Student: The catalytic cysteine of GlpE, a bacterial thiosulfate sulfurtransferase, lies in the site this antibody Fv is designed against.

The target is: MSTFKHLSVDQAQQLLQDDNCQIVDIRDQQSYSLNHIEGATHLHNENVAGFVDAADKNAPLIVYCYHGNSSQGAAQYFANQGFAEVYSMDGGFEQWRQLYPSVSDN

The starting design is: VH: QVQLVESGGGVVQPGRSLRLSCASSGFTYDDVGMHWVRQPPGKGLEWVAFISSDGSKKYYSDSVKGRFTISRDNSKNTVYLQMNSLRAEDTALYYCARPDEDDLFSTLMLYWGQGTLVTVSS VL: EIVLTQSPSSLSASVQDRVTITCRASQVVSVFLAWFQQKPGKAPKLLIYAGILLQSGVPSRFRGSGSGTDFTLTISSLQPEDFATYYCQQYYSFPLTFGGGTKVDIK

Predicted structure:
């Protein structure tokens, strides 16, 4: 059975240097709009199927939430959808924003 | 410190109506989907209804569809279950439950209240 | 409607026994299966989600396995506080459904 791996915030920052790496934010819409990791796609229950259908499943995928808990369930889902290299970012966005830059919609 | 509190249970006759409330407090974000789950005395758990965070999507078990209506007032952080045409088989302890605020699918029942008892008898 | 069939419906076990409970879905539910523990007079408590993931604060003696239609909850060394009723629950599609429960009693 396919599964995901844990990734620290520092490891995530390094992996995102790879242009091929995909990153998704599963927090609520308002929090994503206020700030998020550059390049992150906002996912929710209404668009996740379209994302899975369109995504390159051989490219690395980083999943993050607020604190790194809920992203594990989502990462396991993506691993079972055939994503070959899936990570859940420990510490979530709350730890990321203490160490690295973020962007906002608008 | 997070808490879900159900209220509005009681003893009612068949065919009557009752409205349950589920008030949430202590959560950082309340804009999440909410569930009602019931448990008849001495029996198993039965999912009853779900309402999406903005109230736009509602789902019901077949056993209650057409008789129960789930609704919410986000300004009060409260979800309601209007139960019409009550039957003896609706007798149960009614729980509300919710996911964490960043659950991708908004359907995992992580937090539960302690329940409110509804008894439907002649 | 997706029917979840739990097996066994009850069992008796001693402290430190290995306990295995199965849940079979009538249709594929992918990884969207949760396990709950319920003690008398208490609300259910989430143990396992996404088929295999341990909820925060749940002892590591609890283990979920399986995907698709066949799921298993294993308690590797039963403790006195584990005597309870266990439910599986699918959250793949509405209507959401629970299994019939497995009561774990002291032998």
């Amino acid at each position: 059975m396919s599964t995901f791996k844990h990734l620290s915030v520092d490891q995530a920052q390094q992996l995102l240097q790879d242009d091929n790496c995909q990153i998704v934010d599963i927090r609520d819409q308002q929090s994503y709009s206020l700030n998020h990791i550059e390049g992150a796609t906002h996912l929710h229950n209404e668009n996740v199927a379209g994302f899975v259908d369109a995504a390159d499943k051989n490219a690395p995928l980083i999943v993050y939430c607020y604190h790194g808990n809920s992203s594990q369930g989502a990462a396991q889902y993506f691993a079972n959808q055939g994503f070959a290299e899936v990570y859940s970012m420990d510490g979530g966005f709350e730890q990321w924003r203490q160490l690295y830059p973020s962007v906002s919609d608008n | 410190q997070v808490q879900l509190v159900e209220s509005g249970g009681g003893v009612v006759q068949p065919g009557r109506s009752l409205r349950l409330s589920c008030a949430s407090s202590g959560f950082t974000y309340d804009d999440v989907g909410m569930h009602w789950v019931r448990q008849p005395p001495g029996k198993g758990l039965e999912w009853v209804a779900f309402i999406s965070s903005d109230g736009s999507k509602k789902y019901y078990s077949d056993s209650v569809k057409g008789r129960f209506t789930i609704s919410r007032d986000n300004s009060k952080n409260t979800v309601y279950l209007q139960m019409n045409s009550l039957r003896a088989e609706d007798t149960a302890l009614y729980y509300c439950a919710r996911p964490d605020e960043d659950d991708l699918f908004s359907t995992l029942m992580l937090y539960w209240g302690q329940g409110t008892l509804v008894t439907v008898s002649s | 409607e997706i029917v979840l069939t739990q097996s066994p419906s009850s069992l008796s076990a001693s402290v430190q026994d290995r306990v295995t409970i199965t849940c079979r879905a009538s249709q594929v539910v992918s990884v969207f299966l949760a396990w709950f523990q319920q003690k008398p007079g208490k609300a259910p408590k989430l143990l396992i989600y996404a088929g295999i993931l341990l909820q925060s604060g749940v002892p590591s003696r609890f283990r979920g396995s399986g995907s698709g239609t066949d799921f298993t909850l294993t308690i590797s060394s039963l403790q006195p506080e584990d005597f309870a009723t266990y439910y599986c629950q699918q959250y793949y599609s509405f209507p959401l459904t629970f299994g019939g429960g497995t009561k774990v009693d002291i032998k």

How do they meet?

Tutor: Heavy CDR-H3 reaches toward that cysteine, target Cys65, while the light chain lies along the helix bearing target Tyr77. Numbering is sequential along each chain, and heavy or light marks the binder's residues. All structures here are modelled, so every effect on binding is a prediction, not a measurement.

Student: Heavy Phe105, in CDR-H3, rests against target Val48 and Tyr77. Is F105L likely to make the binder stickier?

Tutor: No, it is predicted to be less sticky. No reliable pose emerges, so a need for the aromatic ring is only an inference.

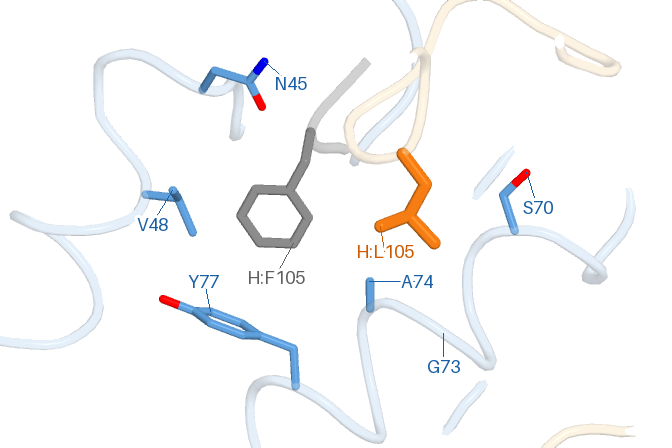
Heavy F105L near target Val48 and Tyr77, with the old side chain gray, the new one orange and target residues blue. These views use one predicted model apiece and draw its polar contacts as dashes; the text follows the consensus of the predictions, so the two can differ.

Student: Neighbouring heavy Leu104 sits among target Ile26, Leu43, His44, Ala74 and Phe78, with a backbone hydrogen bond to Asn45. Should I prioritize L104I?

Tutor: No, predicted binding falls. Isoleucine keeps only target Leu43 and His44, and heavy Asp102 loses its packing against target Tyr66. Branching nearer the backbone probably suits this pocket poorly.

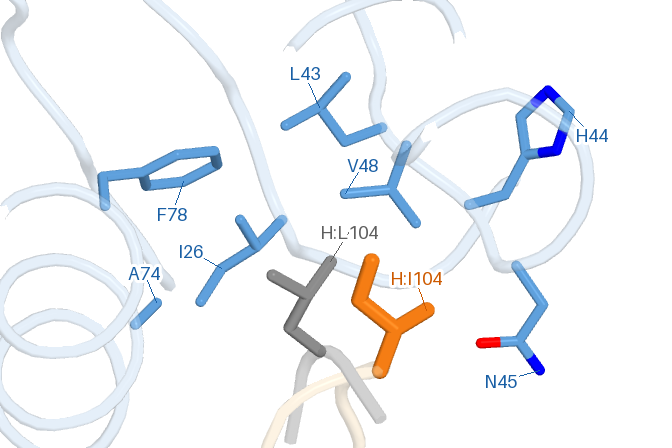
Heavy L104I with target Ile26, Leu43, His44 and Phe78.

Student: Heavy Asp102 touches target Cys65 and Tyr66, hydrogen-bonding to the Tyr66 backbone and to Ser70. What's the verdict on D102S?

Tutor: Neutral, with predicted binding about the same, so aspartate stays. Serine makes a backbone hydrogen bond to target Tyr66, and heavy Leu104 gains target Val48. The charge seems dispensable here.

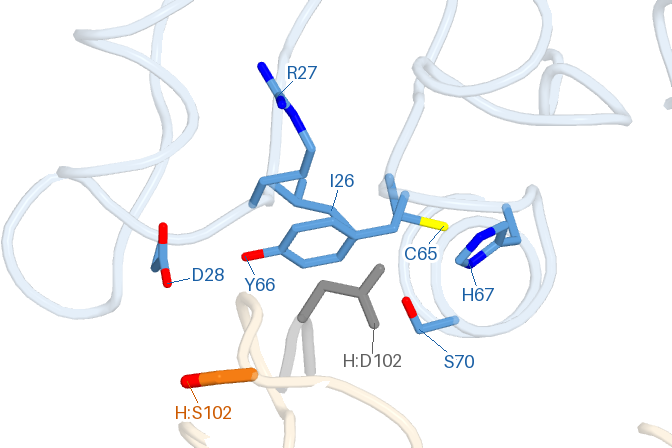
Heavy D102S with target Cys65, Tyr66 and Ser70.

Student: Back in the largely hydrophobic pocket around heavy Leu104, what does L104V do to affinity?

Tutor: It sharply reduces predicted affinity, leaving no trustworthy pose. Valine branches like isoleucine and is smaller, which suggests that both leucine's shape and its reach matter.

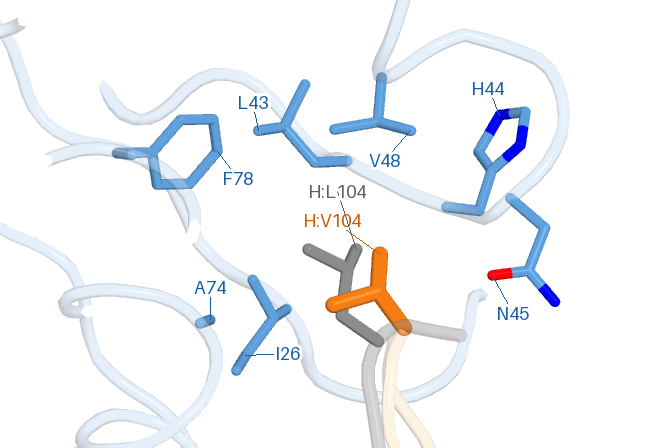
Heavy L104V with target Ile26, Leu43, Ala74 and Phe78.

Student: Light Ser30 in CDR-L1 grazes target Gln81, and light framework Tyr49 skims target Asn69, Gln72 and Gly73. Tell me what light S30D/Y49F does to affinity.

Tutor: It raises predicted affinity, and this variant becomes the current lead. Light Asp30 hydrogen-bonds to target Asn80 and Gln81, and light Phe49 leans on target Gln72. Heavy Glu101 gains a hydrogen bond to target His67 and heavy Leu104 settles against target Asn45 and Val48, though heavy Asp102 loses packing with target Tyr66. A carboxylate suits amide donors, and phenylalanine has no hydroxyl to desolvate, but this pairing cannot assign credit to either change.

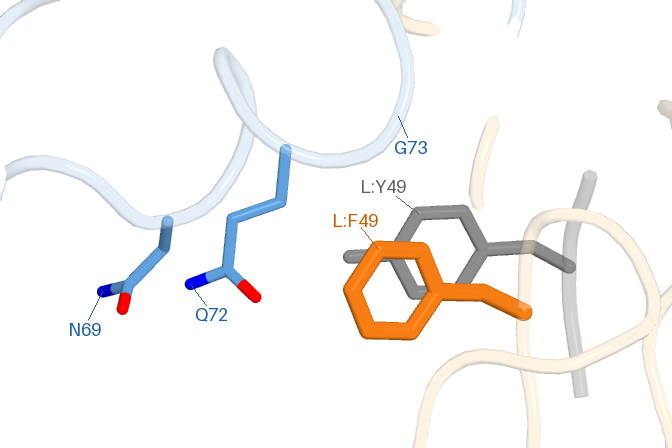
Light Y49F with target Asn69, Gln72 and Gly73.

Student: Heavy Tyr29 in CDR-H1 lies against target Tyr66 and hydrogen-bonds to Glu94. Is Y29H better, worse or a tie?

Tutor: Better, by prediction, so it joins the current lead. Histidine keeps the target Tyr66 contact but loses the hydrogen bond. Those contacts don't explain the gain.

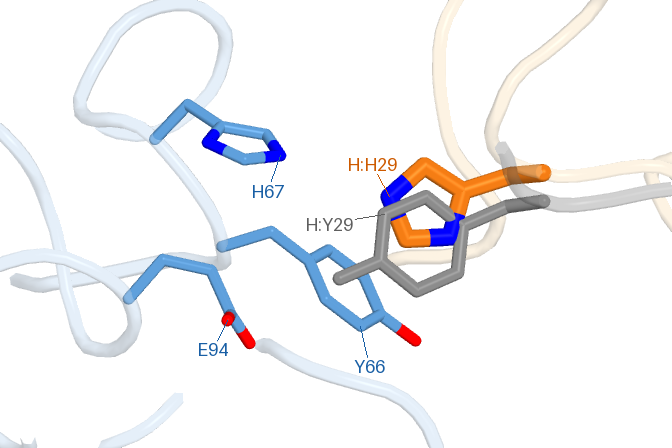
Heavy Y29H with target Tyr66, His67 and Glu94.

Student: Heavy Glu101 in CDR-H3 also meets target Tyr66. Would E101I make the binder stickier?

Tutor: No, it is expected to be far less sticky. Isoleucine still touches that tyrosine, but other contacts of the current lead vanish: heavy Asp102's backbone hydrogen bonds with target Asp28 and Tyr66, and heavy Asp103's contact with target Ile26. Glutamate may help hold the loop's shape.

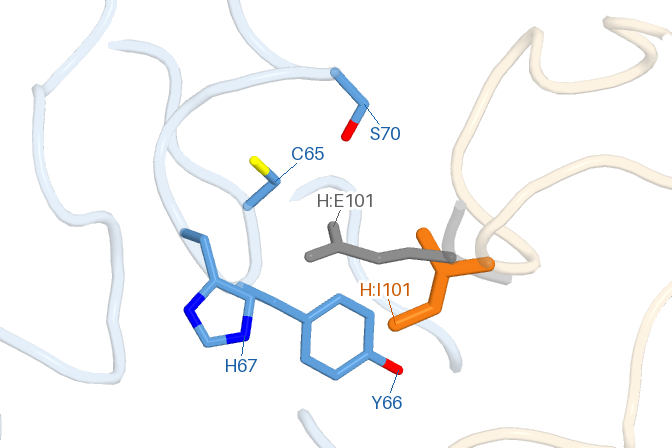
Heavy E101I with target Cys65, Tyr66 and His67.

Student: Light Leu53 in CDR-L2 nestles against target Phe4 and Gln72. Does L53R deserve priority?

Tutor: No, computed binding falls steeply, and the pose is uncertain. A long, charged side chain is probably hard to accommodate beside the target's phenyl ring.

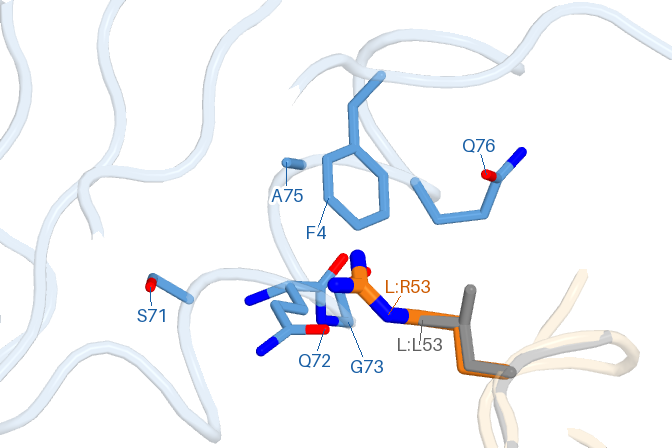
Light L53R laid onto the earlier design's pose, with target Phe4 and Gln72.

Student: Heavy Asp100 in CDR-H3 just brushes target Asn69, while light Ile52 in CDR-L2 contacts target Met1 and Gln76. What's the verdict on heavy D100Q/light I52P?

Tutor: Unfavourable, with much weaker predicted binding and no dependable pose. Proline could distort its loop, but either change might be responsible.

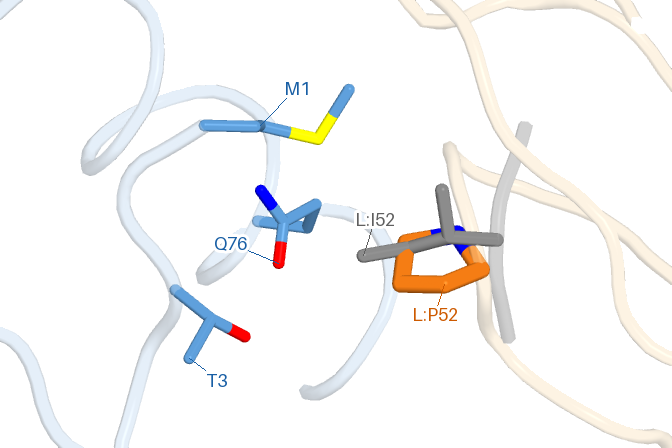
Light I52P laid onto the earlier design's pose, with target Met1, Thr3 and Gln76.

Student: Returning to heavy Glu101 against target Tyr66, what does E101W do to affinity?

Tutor: It greatly reduces modelled affinity. Tryptophan touches target Tyr66 and His67, but heavy His29 loses that tyrosine, and heavy Asp102 again loses its backbone hydrogen bonds. As with isoleucine, a hydrophobic replacement appears to unsettle its neighbours.

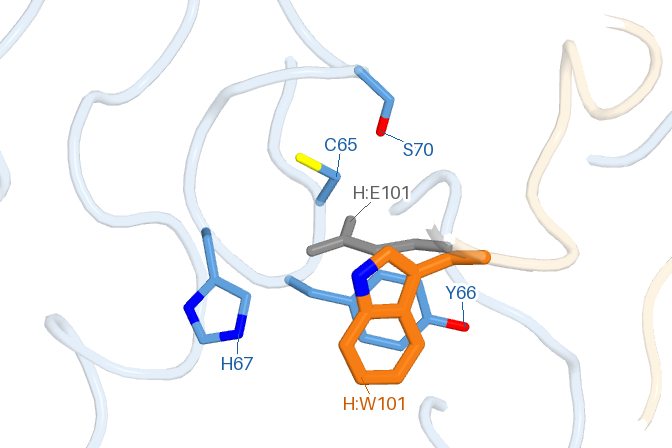
Heavy E101W with target Tyr66 and His67.

Student: Heavy Phe105 now sits against target Ala74 and Tyr77. Tell me how F105R affects affinity.

Tutor: It lowers predicted affinity severely. The variant cannot be placed with confidence, but burying a charge on this nonpolar patch is plausibly costly.

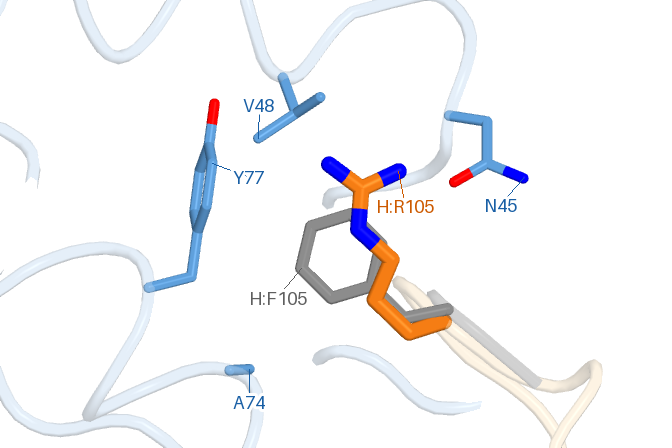
Heavy F105R with target Val48, Ala74 and Tyr77.

Student: Heavy Asp103 in CDR-H3 touches target Ile26 and hydrogen-bonds to Ser70. How would you tag D103Y: better, worse or tie?

Tutor: Worse, in the predictions. Tyrosine contacts target Ile26, Cys65 and Ser70 but lacks the hydrogen bond. Extra bulk apparently doesn't compensate for that polar interaction.

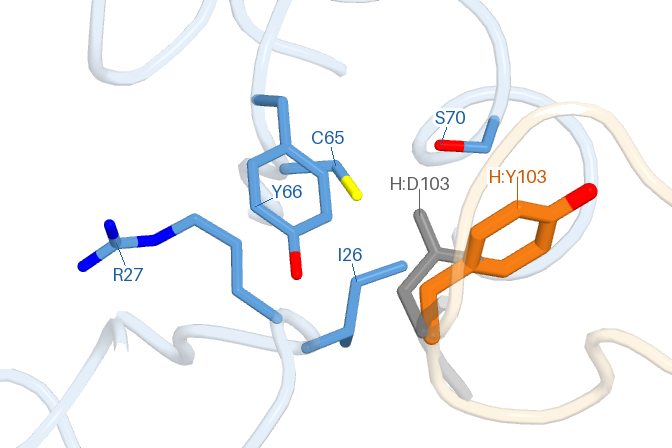
Heavy D103Y with target Ile26, Cys65 and Ser70.

Student: Light Leu53 still meets target Phe4 and Gln72. Is L53V likely to be stickier?

Tutor: Yes, it is predicted to be stickier, and it enters the current lead. Valine keeps both partners and light Ala50 now reaches target Gly73, although heavy Asp102 loses its backbone hydrogen bond to target Tyr66. A compact nonpolar side chain may let CDR-L2 approach the helix in a way arginine would not.

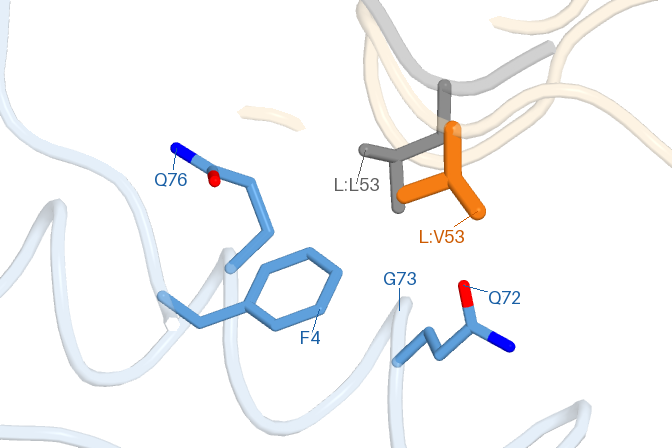
Light L53V with target Phe4, Gln72 and Gly73.

Student: Light Asp30 rests on target Tyr77 and hydrogen-bonds to Asn80 and Gln81. Should I prioritize the reversion, D30S?

Tutor: There's no particular reason to: predicted binding is about the same, and aspartate stays. Serine retains only the bond to target Asn80. This suggests light Y49F supplies more of the earlier pair's benefit, though the background now differs.

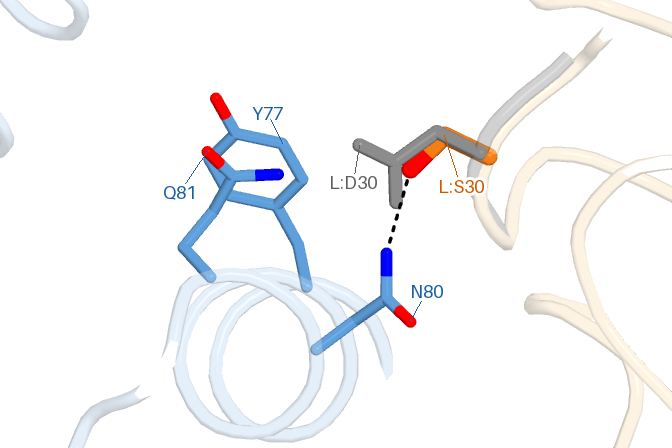
Light D30S with target Tyr77, Asn80 and Gln81.

Student: Next door, light Val31 fits against target Gln76, Tyr77 and Asn80. What's the verdict on V31L?

Tutor: Unfavourable, with far weaker computed binding. Leucine keeps target Gln76 and Asn80 but loses Tyr77. Light Asp30 loses its hold on target Tyr77 and Asn80, and the salt bridge from heavy Lys57 to target Glu46 breaks. The longer side chain may shift the whole Fv.

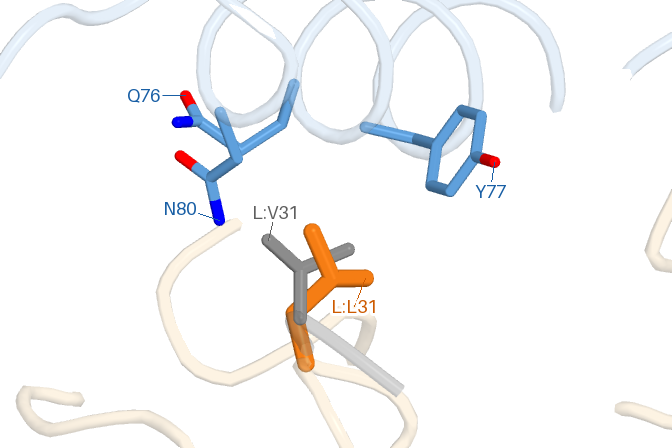
Light V31L with target Gln76, Tyr77 and Asn80.

Student: And with heavy Phe105 on target Ala74 and Tyr77, what does F105T do to affinity?

Tutor: It reduces expected affinity greatly. Threonine touches target Ser70 instead, and heavy Asp103 loses target Arg27. Together with the leucine and arginine variants, this points to a need for a broad aromatic surface.

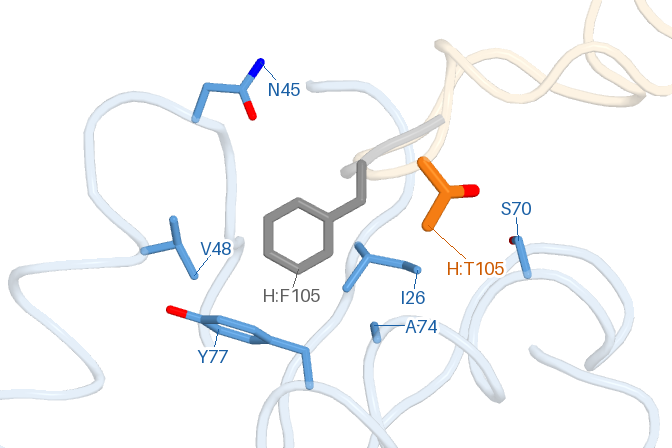
Heavy F105T with target Ser70, Ala74 and Tyr77.

Student: Which design comes out best overall?

Tutor: The one carrying heavy Y29H and light S30D/Y49F/L53V. It is predicted to bind far better than the start, with a confidently modelled interface.

Its sequence is: VH: QVQLVESGGGVVQPGRSLRLSCASSGFTHDDVGMHWVRQPPGKGLEWVAFISSDGSKKYYSDSVKGRFTISRDNSKNTVYLQMNSLRAEDTALYYCARPDEDDLFSTLMLYWGQGTLVTVSS VL: EIVLTQSPSSLSASVQDRVTITCRASQVVDVFLAWFQQKPGKAPKLLIFAGIVLQSGVPSRFRGSGSGTDFTLTISSLQPEDFATYYCQQYYSFPLTFGGGTKVDIK

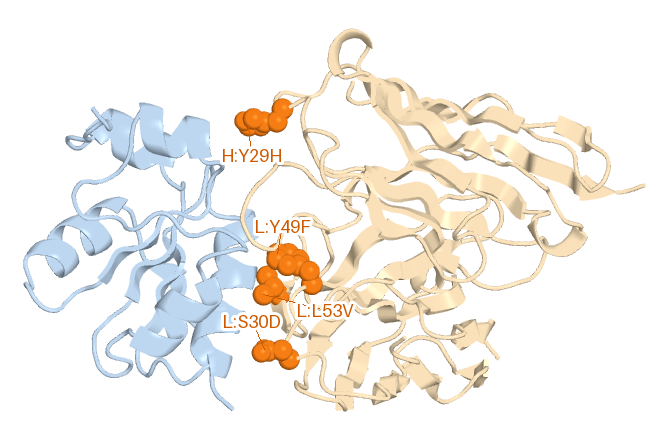
The whole final complex, with the target pale blue, the binder pale orange and side chains that differ from the start as orange spheres.

Student: So what does this target want from a binder?

Tutor: The predictions favour a precisely shaped hydrophobic centre: leucine at heavy 104 among target Ile26, His44, Asn45 and Val48, and phenylalanine at heavy 105 against target Ala74 and Tyr77. Beside it, they favour keeping heavy Glu101 at target Tyr66 and heavy Asp103 bonded to target Ser70, with histidine over tyrosine at heavy 29. Heavy Lys57 pairs with target Glu46, though no variant tests it directly.

Along the target helix, they favour compact valines at light 31 and 53, and probably phenylalanine at light 49, while light Phe32 and Ile52 contact target Tyr77 and Gln76 respectively. Light 30 and heavy 102 accept serine or aspartate in the backgrounds tried.

They argue against beta-branched residues at heavy 104, losing the ring at heavy 105, bulky hydrophobic or aromatic replacements at heavy 101 and 103, a longer side chain at light 31, and arginine at light 53.